Reshaping a nanobody that grips the edge strand and acidic helices of the toxin ParE1

The target is toxin ParE1 from Flavobacterium sp. J372, and the site on it poses a mixed chemical problem. One side is a strand near the start of the chain, whose backbone can pair with a binder's backbone. The other side is helical, with acidic side chains scattered around greasy and aromatic ones. A binder therefore has to offer positive charge, nonpolar surface and backbone hydrogen bonds, each in the right place. ParE toxins are the poisonous halves of bacterial toxin-antitoxin pairs.

The binder is a nanobody, a single antibody domain that reaches its target through three loops, CDR1, CDR2 and CDR3. Structures and outcomes alike are computed here, not measured: they are plausible predictions from a structural model, still untested.

Target sequence: MQYIISEKATEDLEQIWQYTYLQWSEHQADKYYSLLIQKIELIAQNAAIGRRMDDIKEGYRYLTVGSHIIFYKNSEDEAVTIIRILHQRMDIPNRLKDG

Starting nanobody sequence: EVQLVESGGGLVQPGGSLRLSCAASGRSIRFFSTAWFRQAPGQEREFVAGINIVGDSTLYADSVRGRFTNSRDNSKNTLYLQMNSLRAEDTAVYYCAAMHYASFNGVYDEEDVNYWGQGTLVTVSS

Structure prediction before any mutation:
């Protein structure tokens, strides 16, 4: 079972970890990071688990985890690619074009 | 940018031990899949050991299973390879690697690697 975390999604994870570390602790940052990866692994096992994004980008799906939304692309012939991991209060359409 | 620097290579007798280190800088290795590869003279670079992104699963090539132990210390931003019961066929340049590609099994091809170290030579000889 395989998946790709894009460079932008890796940057998102780094920023989420850093923010959590500064607000709470290293322990909490690691715990939340592990939760995010656990959900990414669930997506890799069954890409249909997230909702379709009909009005933004064909082929993309999303799954909400805590205060964040995981955006990913699924192809039957390729590994799932995690595109972005954004806070739910961000300007999602604009942030998905960054990159 | 992730920079990776291996150390700990050297000359060792058969049956001996060495511990390799790979110091990472620029970014934290906790956000990447990591692995060790090696290349013997005249051979293709081959997978030795891998660690998944979370760091809770490690896989070894059959040729080193039971003799090598791969580990990662996120707080020190460092990978380790403890090599025991060394044999002549373990002679190679050893490379650490980091990548965005993830595998539950921890098996990686060199084409998946995004960042390579420069390598450290291990020679097993009488």
């Amino acid at each position: 079972m395989q998946y790709i975390i894009s460079e932008k999604a890796t940057e998102d994870l780094e920023q989420i970890w850093q923010y959590t570390y500064l607000q709470w602790s290293e322990h909490q940052a690691d715990k939340y990071y592990s939760l995010l990866i656990q959900k990414i692994e669930l997506i890799a096992q069954n890409a249909a688990i997230g909702r379709r994004m009909d009005d933004i980008k064909e082929g993309y799906r999303y799954l909400t985890v805590g205060s964040h939304i995981i955006f990913y692309k699924n192809s039957e012939d390729e590994a799932v690619t995690i595109i972005r991991i954004l806070h739910q209060r961000m300007d999602i359409p604009n942030r998905l074009k960054d990159g | 940018e992730v920079q990776l620097v291996e150390s700990g290579g050297g000359l060792v007798q058969p049956g001996g031990s060495l511990r390799l280190s790979c110091a990472a800088s620029g970014r934290s290795i906790r956000f990447f899949s990591t692995a060790w590869f090696r290349q013997a003279p005249g051979q293709e670079r081959e997978f030795v050991a891998g660690i998944n992104i979370v760091g809770d699963s490690t896989l070894y090539a059959d040729s080193v299973r039971g003799r090598f132990t791969n580990s990662r210390d996120n707080s020190k931003n460092t990978l380790y390879l403890q090599m025991n019961s060394l044999r002549a066929e373990d002679t190679a340049v050893y490379y650490c690697a980091a990548m965005h590609y993830a595998s539950f099994n921890g098996v990686y091809d060199e084409e998946d690697v995004n960042y390579w170290g420069q390598g450290t030579l291990v020679t097993v000889s009488s």

Residues are numbered sequentially along each chain as shown. In the starting model, CDR1 faces the helices. The binder's Arg27 forms salt bridges with the target's Glu7 and Glu14, Arg30 does the same with Glu26 and Asp30, and Phe31 lies against Leu13, Glu14, Trp17 and Tyr33. CDR3 runs along the strand, where Ala102 and Phe104 pair backbone to backbone with Tyr3 and Met1. His100 hydrogen-bonds to Glu7, Thr10 and the backbone of Ile5, and Tyr101 to Gln2. From CDR2, Val54 rests on Ile37. This design is the first reference, and each mutant is compared with the reference of the moment.

The first mutant combines three replacements: arginine 30 to lysine, phenylalanine 31 to leucine and phenylalanine 104 to tyrosine. Computed binding goes down sharply, so the reference stays. The model finds no definite placement for the mutant, which leaves no new contacts to read. In the reference, Arg30 also packs on the target's Trp17, and Phe104 covers Met1, Tyr3, Glu41 and Gln45. Leucine is nonpolar but not aromatic, so it may be a poorer partner for Trp17 and Tyr33; the three effects cannot be separated.

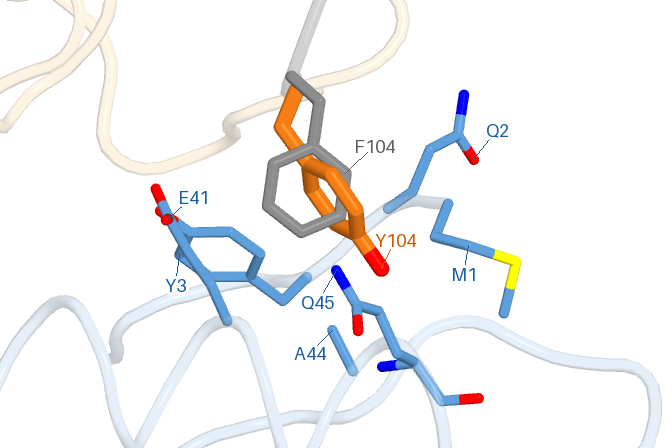
Phenylalanine 104 to tyrosine, with the old side chain in gray, the new one in orange and target residues including Met1, Tyr3 and Glu41 in blue. Dashes in these pictures mark polar contacts in a single prediction; the description keeps to bonds found in a majority of the models.

Another mutant carries arginine 30 to asparagine, alanine 102 to glycine and serine 103 to alanine. The modelled interface deteriorates badly, and the reference is kept. Asparagine has no charge, so it cannot replace the salt bridges from Arg30 to the target's Glu26 and Asp30, a likely part of the loss. Ala102 adds a small contact with Tyr3 to its backbone pairing, while Ser103 only grazes Met1 and Gln2. The mutant's own pose is too uncertain to show what becomes of either.

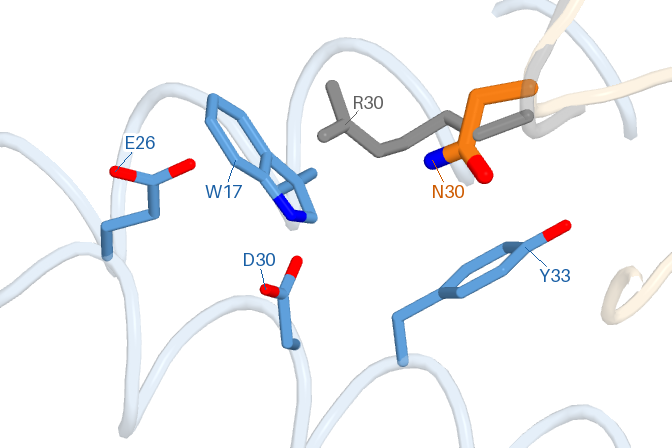
Arginine 30 to asparagine, near the target's Trp17, Glu26, Asp30 and Tyr33.

Next come arginine 30 to tryptophan, alanine 102 to asparagine and tyrosine 115 to lysine. Again computed binding falls a long way, and the reference does not change. Tryptophan could in principle stack on the target's Trp17, but it is neutral and gives up the charge that meets Glu26 and Asp30. Tyr115, in CDR3, makes only passing contact with Glu7 in the reference. Lysine there would bring a positive charge towards an acid, yet with no reliable pose its effect stays unknown.

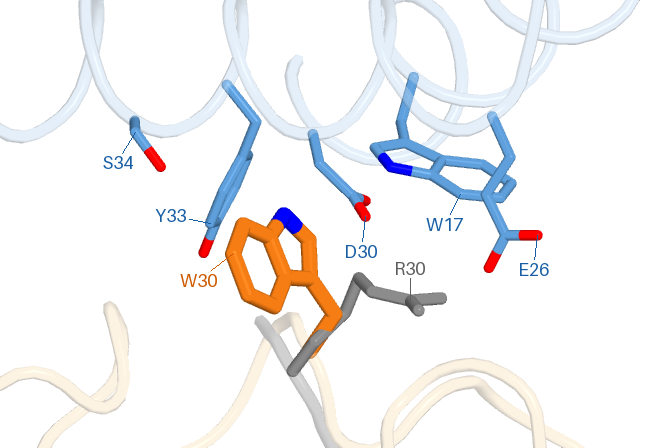
Arginine 30 to tryptophan, beside target residues including Trp17, Glu26 and Asp30.

The following mutant has phenylalanine 31 to histidine, isoleucine 53 to threonine and phenylalanine 104 to threonine. It does far worse than the reference, which remains in place. All three replacements put a more polar side chain where a nonpolar one was. At position 31 that probably suits the target's Leu13 and Trp17 less well. Ile53, in CDR2, sits only loosely near Tyr3, Ile5, Tyr33 and Ile37. The model does not settle on a bound arrangement, so the damage cannot be shared out.

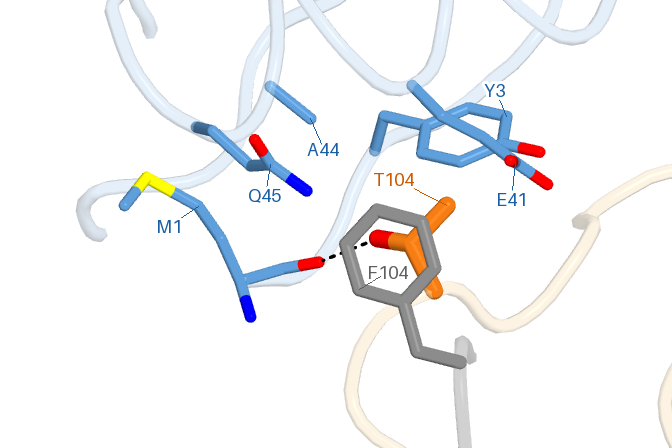
Phenylalanine 104 to threonine, with the target's Met1, Tyr3, Glu41, Ala44 and Gln45.

Arginine 30 to serine, isoleucine 53 to tyrosine and serine 103 to aspartate are then tried together. The modelled interface deteriorates severely, and the reference holds. Serine is short and uncharged, so the salt bridges to the target's Glu26 and Asp30 have no replacement. Tyrosine 53 offers a ring to the nonpolar patch around Ile5 and Ile37, but also a polar hydroxyl. Aspartate 103 brings a negative charge close to Met1 and Gln2. Which of these matters most is open, because the mutant has no trustworthy pose.

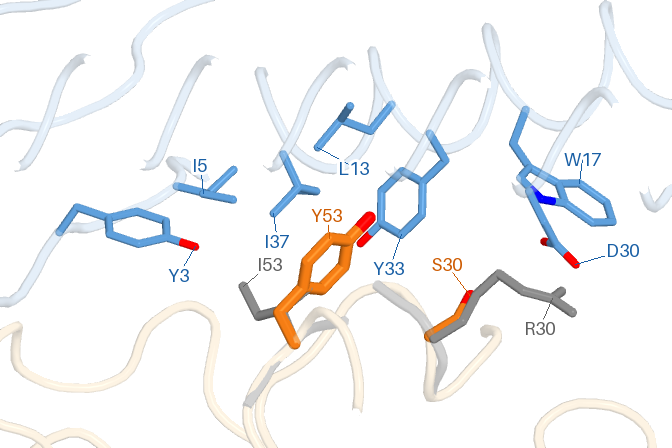
Isoleucine 53 to tyrosine and arginine 30 to serine, laid onto the pose of the earlier design, near target residues including Ile5, Trp17, Asp30 and Ile37.

Three neighbours in CDR3 change in the next mutant: histidine 100 to alanine, tyrosine 101 to leucine and serine 103 to methionine. Computed binding drops steeply, and the reference stands. In the reference, the His100 side chain hydrogen-bonds to the target's Glu7, Thr10 and the backbone of Ile5, and Tyr101 bonds to Gln2 while resting on Ile4. Alanine and leucine have no polar side-chain group to make such bonds, which probably contributes. The part played by methionine 103 is not isolated.

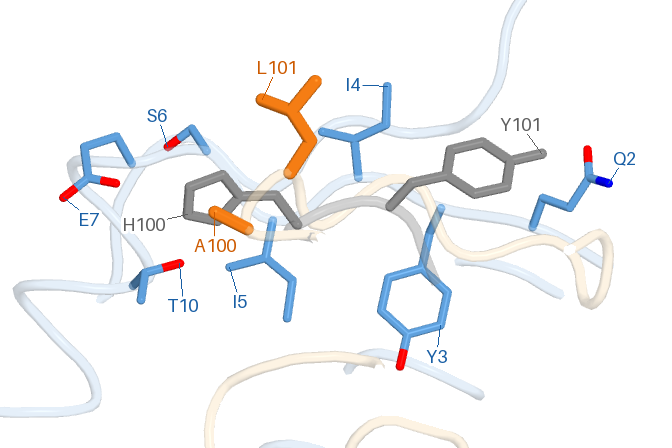
Histidine 100 to alanine and tyrosine 101 to leucine, laid onto the pose of the earlier design, near target residues including Gln2, Ile4, Ile5, Glu7 and Thr10.

Arginine 27 to lysine, phenylalanine 31 to tryptophan and valine 54 to isoleucine make up another mutant. It ranks far below the reference, which is retained. On paper these are gentle replacements: lysine keeps the positive charge facing the target's Glu7 and Glu14, tryptophan stays aromatic, and isoleucine stays nonpolar beside Ile37. Size may be the trouble, since tryptophan and isoleucine are both larger than what they replace. With no settled pose, that is only a possibility.

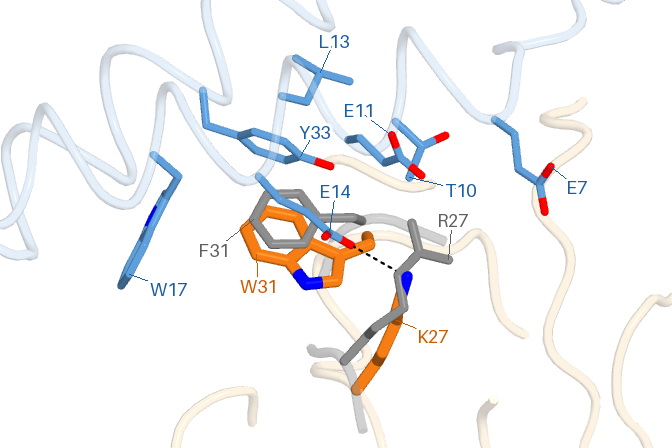
Phenylalanine 31 to tryptophan and arginine 27 to lysine, facing target residues including Glu7, Leu13, Glu14 and Trp17.

A single replacement follows, valine 107 to alanine in CDR3. Computed binding goes up, and this mutant becomes the new reference, carrying alanine 107 forward. Neither valine nor alanine makes a steady contact with the target, so the listed contacts do not explain the gain. An indirect effect through the shape of the loop is conceivable, but nothing here demonstrates it.

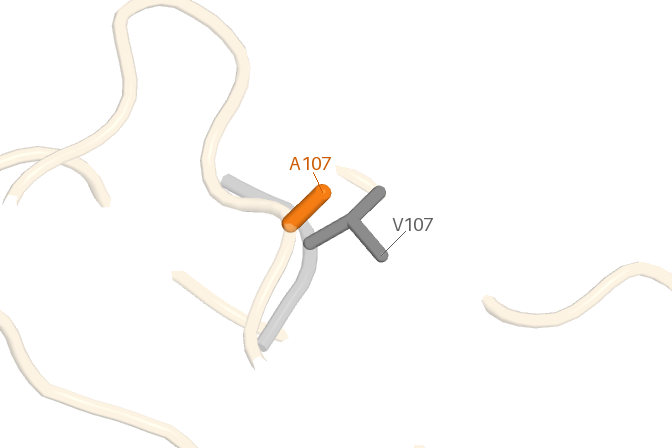
Valine 107 to alanine, with no target residue close enough to be drawn.

On that background, phenylalanine 31 changes to asparagine, alanine 102 to phenylalanine and phenylalanine 104 to asparagine. The modelled interface deteriorates, though less drastically than in many of the earlier mutants, and the reference is unchanged. This time the pose can be read. Asparagine 31 hydrogen-bonds to the target's Tyr33 but leaves Leu13, Glu14 and Trp17. Phenylalanine 102 keeps its pairing with Tyr3 and reaches Ile5. Asparagine 104 gains a bond to the backbone of Met1 but gives up Tyr3, Glu41, Ala44 and Gln45. Arg27 now packs on Glu14, and Arg30 on Tyr33. The new polar contacts seem not to repay the lost nonpolar surface.

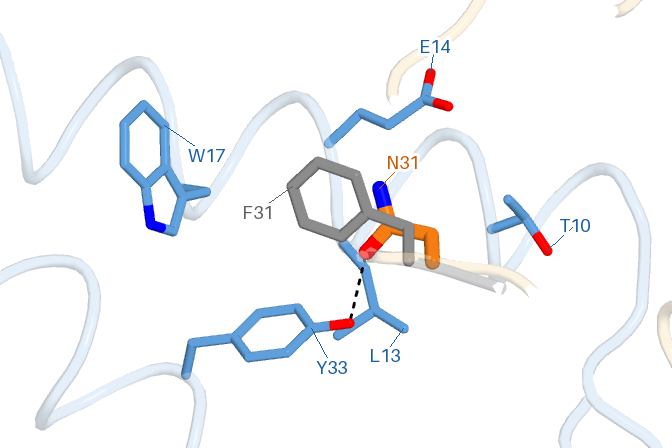
Phenylalanine 31 to asparagine, near the target's Thr10, Leu13, Glu14, Trp17 and Tyr33.

The next set is arginine 27 to aspartate, alanine 102 to tyrosine and phenylalanine 104 to arginine. Computed binding goes down by a wide margin, leaving the reference as it was. Aspartate reverses the charge at position 27, so it should repel the target's Glu7 and Glu14 where arginine attracts them. That is a plausible cause, but tyrosine 102 and arginine 104 arrive at the same time, and the predicted complex is too uncertain to judge them.

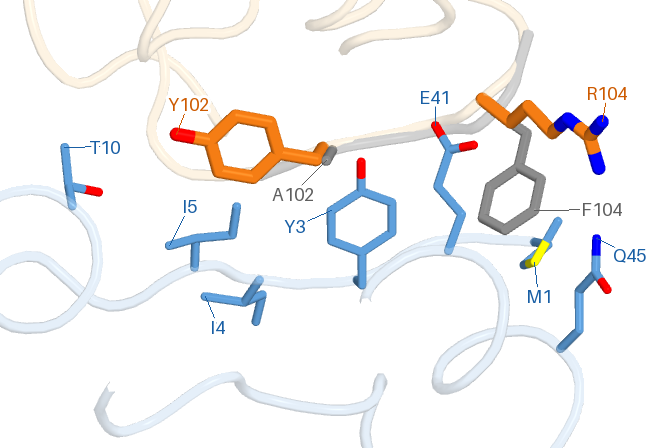
Phenylalanine 104 to arginine and alanine 102 to tyrosine, near target residues including Met1, Tyr3, Ile5 and Glu41.

Isoleucine 53 to valine is tested alone. The modelled interface gets worse, and the reference keeps isoleucine. Ile53 has only light contact with the target's Tyr3, Ile5, Tyr33 and Ile37; valine still brushes Tyr33 and Ile37 but no longer reaches Tyr3 or Ile5. Valine is the smaller side chain, so lost nonpolar reach is the likely reason.

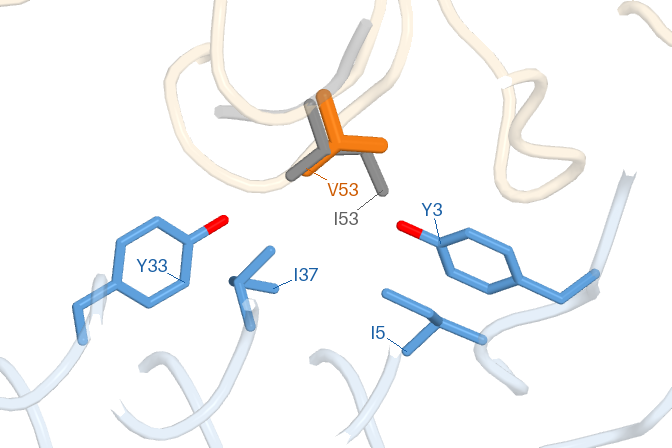
Isoleucine 53 to valine, near the target's Tyr3, Ile5, Tyr33 and Ile37.

Arginine 27 to threonine is also a lone replacement. Computed binding collapses relative to the reference, which stays in force. Here the effect belongs to one position. Arg27 forms salt bridges with the target's Glu7 and Glu14, and threonine, being uncharged, can form neither. The model no longer gives a dependable bound pose, which suggests that this charge matters a great deal.

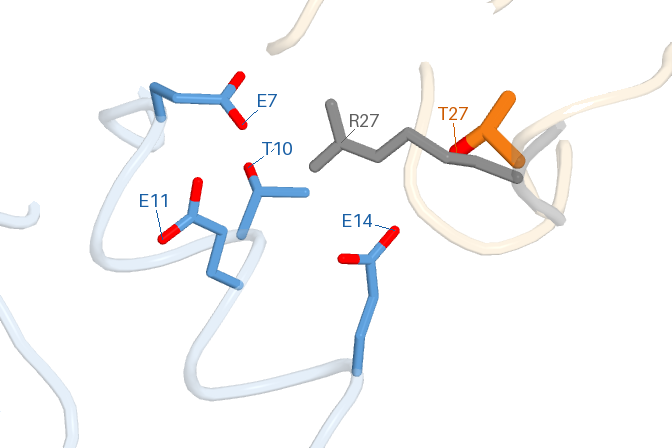
Arginine 27 to threonine, laid onto the pose of the earlier design, near the target's Glu7, Thr10, Glu11 and Glu14.

Histidine 100 to arginine stands alone too. The modelled interface deteriorates heavily, and histidine remains in the reference. Arginine 100 keeps no steady contact with the target, so the bonds to Glu7, Thr10 and Ile5 all disappear. The harm spreads: Phe31 leaves Leu13, Phe32 leaves Thr10, and Tyr101 loses its hydrogen bond to Gln2. Arginine is larger than histidine and probably does not fit the same space, even with an acid nearby.

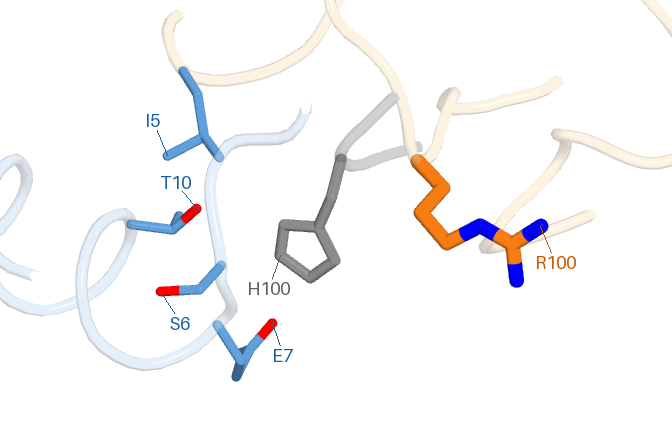
Histidine 100 to arginine, near the target's Ile5, Ser6, Glu7 and Thr10.

Another triple mutant has arginine 30 to asparagine, tyrosine 101 to histidine and phenylalanine 104 to aspartate. It falls far short of the reference, which is kept. Asparagine 30 again lacks the charge that answers the target's Glu26 and Asp30, and aspartate 104 places a negative charge near Glu41, where repulsion is expected. Histidine 101 is also a smaller ring than tyrosine beside Gln2 and Ile4. No clear pose emerges to weigh one change against another.

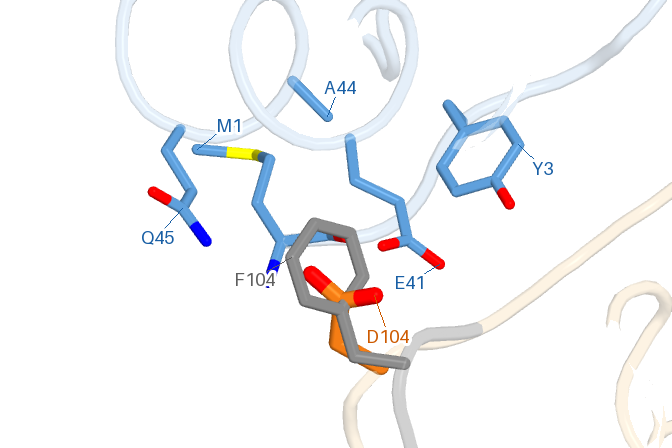
Phenylalanine 104 to aspartate, near the target's Met1, Tyr3, Glu41, Ala44 and Gln45.

Tyrosine 101 to tryptophan, alanine 102 to glycine and phenylalanine 104 to alanine come next. Computed binding goes down greatly, and the reference is not replaced. Tryptophan 101 still covers the target's Gln2 and Ile4 but loses the hydrogen bond to Gln2. Glycine 102 keeps its backbone pairing with Tyr3 without the side-chain contact. Alanine 104 hardly meets Met1, and the bond from His100 to the backbone of Ile5 is lost. Alanine's small size probably explains the bare surface around position 104, but the total loss is shared among three changes.

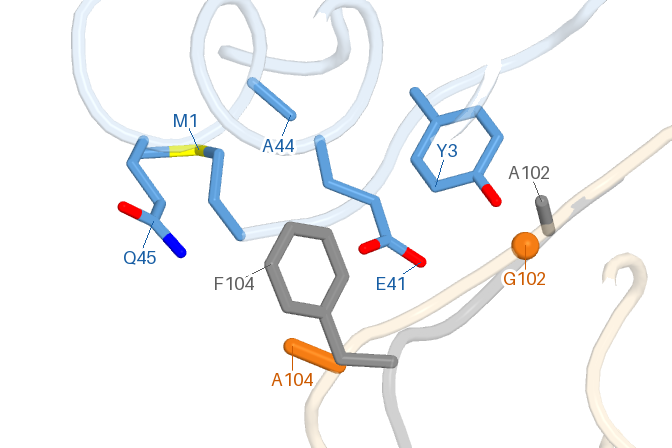
Phenylalanine 104 to alanine and alanine 102 to glycine, near the target's Met1, Tyr3, Glu41, Ala44 and Gln45.

The next mutant joins isoleucine 53 to phenylalanine, alanine 102 to glycine and phenylalanine 104 to lysine. The modelled interface improves, and all three replacements pass into the new reference. Phenylalanine 53 now packs firmly on the target's Tyr3, Ile5 and Ile37, and Val54 gains Ser34. Glycine 102 keeps its backbone pairing with Tyr3, while lysine 104 has only slight contact with Met1 and gives up the surface that Phe104 covered. The larger nonpolar ring at position 53 may compensate for that, although the three changes are not tested apart.

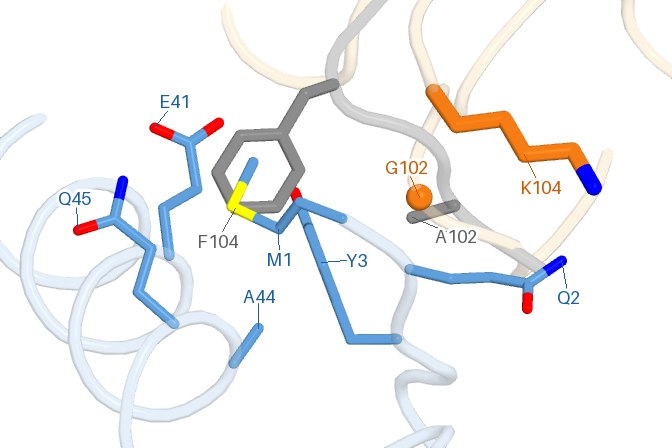
Phenylalanine 104 to lysine and alanine 102 to glycine, near target residues including Met1, Tyr3 and Glu41.

Against this reference, phenylalanine 31 becomes tyrosine, valine 54 threonine and tyrosine 115 arginine. Computed binding goes down sharply, and the reference survives. Tyrosine 31 keeps an aromatic ring but adds a hydroxyl among the target's Leu13, Glu14, Trp17 and Tyr33. Threonine 54 is more polar than the valine that rests on Ser34 and Ile37. Added polarity in nonpolar surroundings may be to blame, but the model offers no firm pose, and arginine 115 cannot be judged separately.

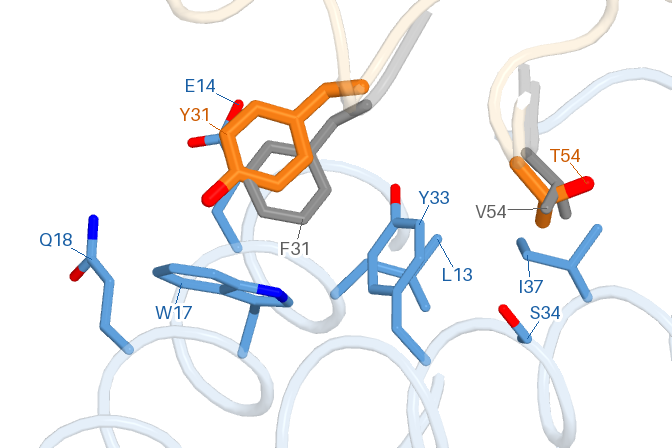
Phenylalanine 31 to tyrosine and valine 54 to threonine, near target residues including Leu13, Trp17, Tyr33 and Ile37.

Three adjacent CDR3 residues then change: serine 103 to threonine, lysine 104 to arginine and asparagine 105 to aspartate. The modelled interface improves again, and the trio enters the new reference. Threonine 103 hydrogen-bonds to the backbone of the target's Met1. Arginine 104 packs on Met1 and Glu41 and forms a salt bridge with Glu41, a natural match of opposite charges that lysine 104 does not achieve in the model. Aspartate 105 just touches Met1. The new salt bridge is a likely contributor, but the gain belongs to the set.

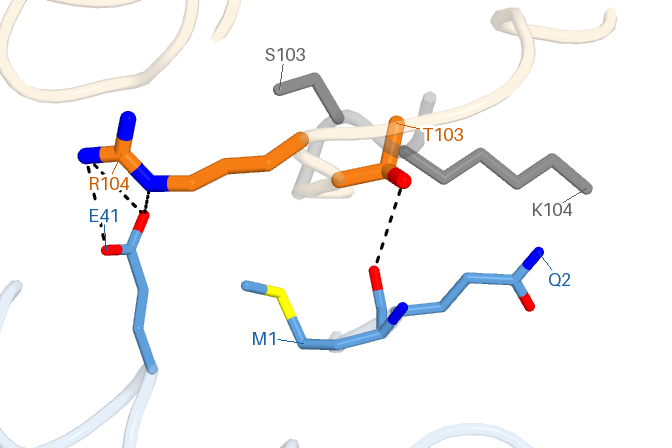
Lysine 104 to arginine and serine 103 to threonine, near the target's Met1, Gln2 and Glu41.

Glycine 102 to alanine, a single replacement, brings back the original residue at that position. Computed binding stays about level, and the reference retains glycine. Alanine keeps the backbone pairing with the target's Tyr3 and packs on it as well. Val54 gains Tyr33, Tyr101 gains Ile4, and Arg104 gains a backbone pairing with Met1 but no longer packs on Glu41. These shifts bring no clear net benefit, perhaps because alanine adds so little surface.

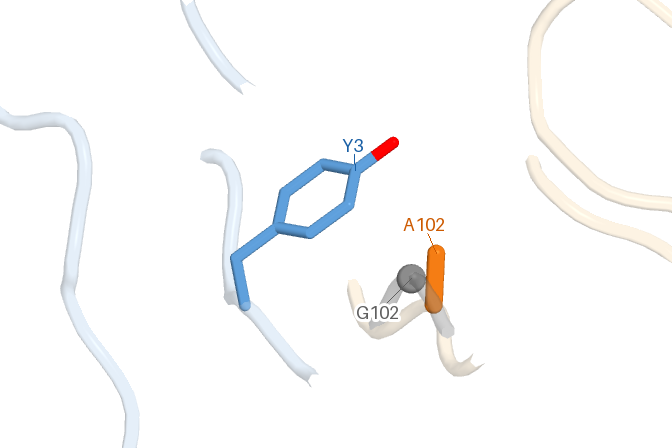
Glycine 102 to alanine, near the target's Tyr3.

The best design overall is therefore the reference that holds phenylalanine 53, glycine 102, threonine 103, arginine 104, aspartate 105 and alanine 107. Its computed binding is far better than that of the starting nanobody, and its predicted interface is well defined.

Final nanobody sequence: EVQLVESGGGLVQPGGSLRLSCAASGRSIRFFSTAWFRQAPGQEREFVAGINFVGDSTLYADSVRGRFTNSRDNSKNTLYLQMNSLRAEDTAVYYCAAMHYGTRDGAYDEEDVNYWGQGTLVTVSS

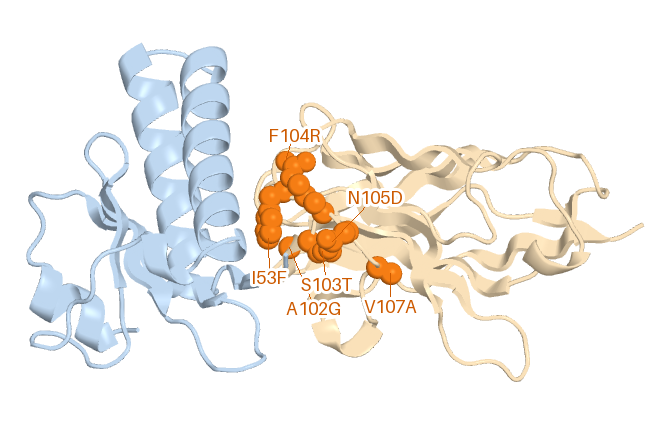
The whole final complex, with the target in pale blue, the binder in pale orange and the side chains that differ from the start as orange spheres.

What the predictions favor is a binder that matches each part of this surface in kind. Facing the acidic helices, position 27 wants arginine: threonine alone is enough to ruin the model, and lysine and aspartate also fail, though in company. Position 30 appears to want arginine too, for Glu26, Asp30 and Trp17; lysine, asparagine, serine and tryptophan all appear in failing mutants, but never alone. Position 31 seems best as phenylalanine, since leucine, histidine, tryptophan, asparagine and tyrosine all accompany losses, again with other changes.

Along the strand, histidine 100 is favored for its hydrogen bonds, and the lone change to arginine is strongly disfavored. Tyrosine 101 looks worth keeping for Gln2, though its replacements are tested only in groups. Position 102 mainly supplies backbone pairing with Tyr3, and glycine and alanine serve about equally in the final setting. Threonine 103 and arginine 104 suit Met1 and Glu41 in the best design. Arginine 104 also occurs in a failing mutant beside a reversed charge at position 27, so its value may depend on its surroundings.

In CDR2, position 53 favors a large nonpolar side chain: valine alone is worse than isoleucine, and phenylalanine belongs to an improving set. Valine 54 is best left nonpolar and modest in size, with less certainty. Alanine 107 helps for reasons the contacts do not show. The main things to avoid are removing or reversing positive charge opposite the acids, placing polar groups against the Leu13 and Trp17 patch, and disturbing histidine 100.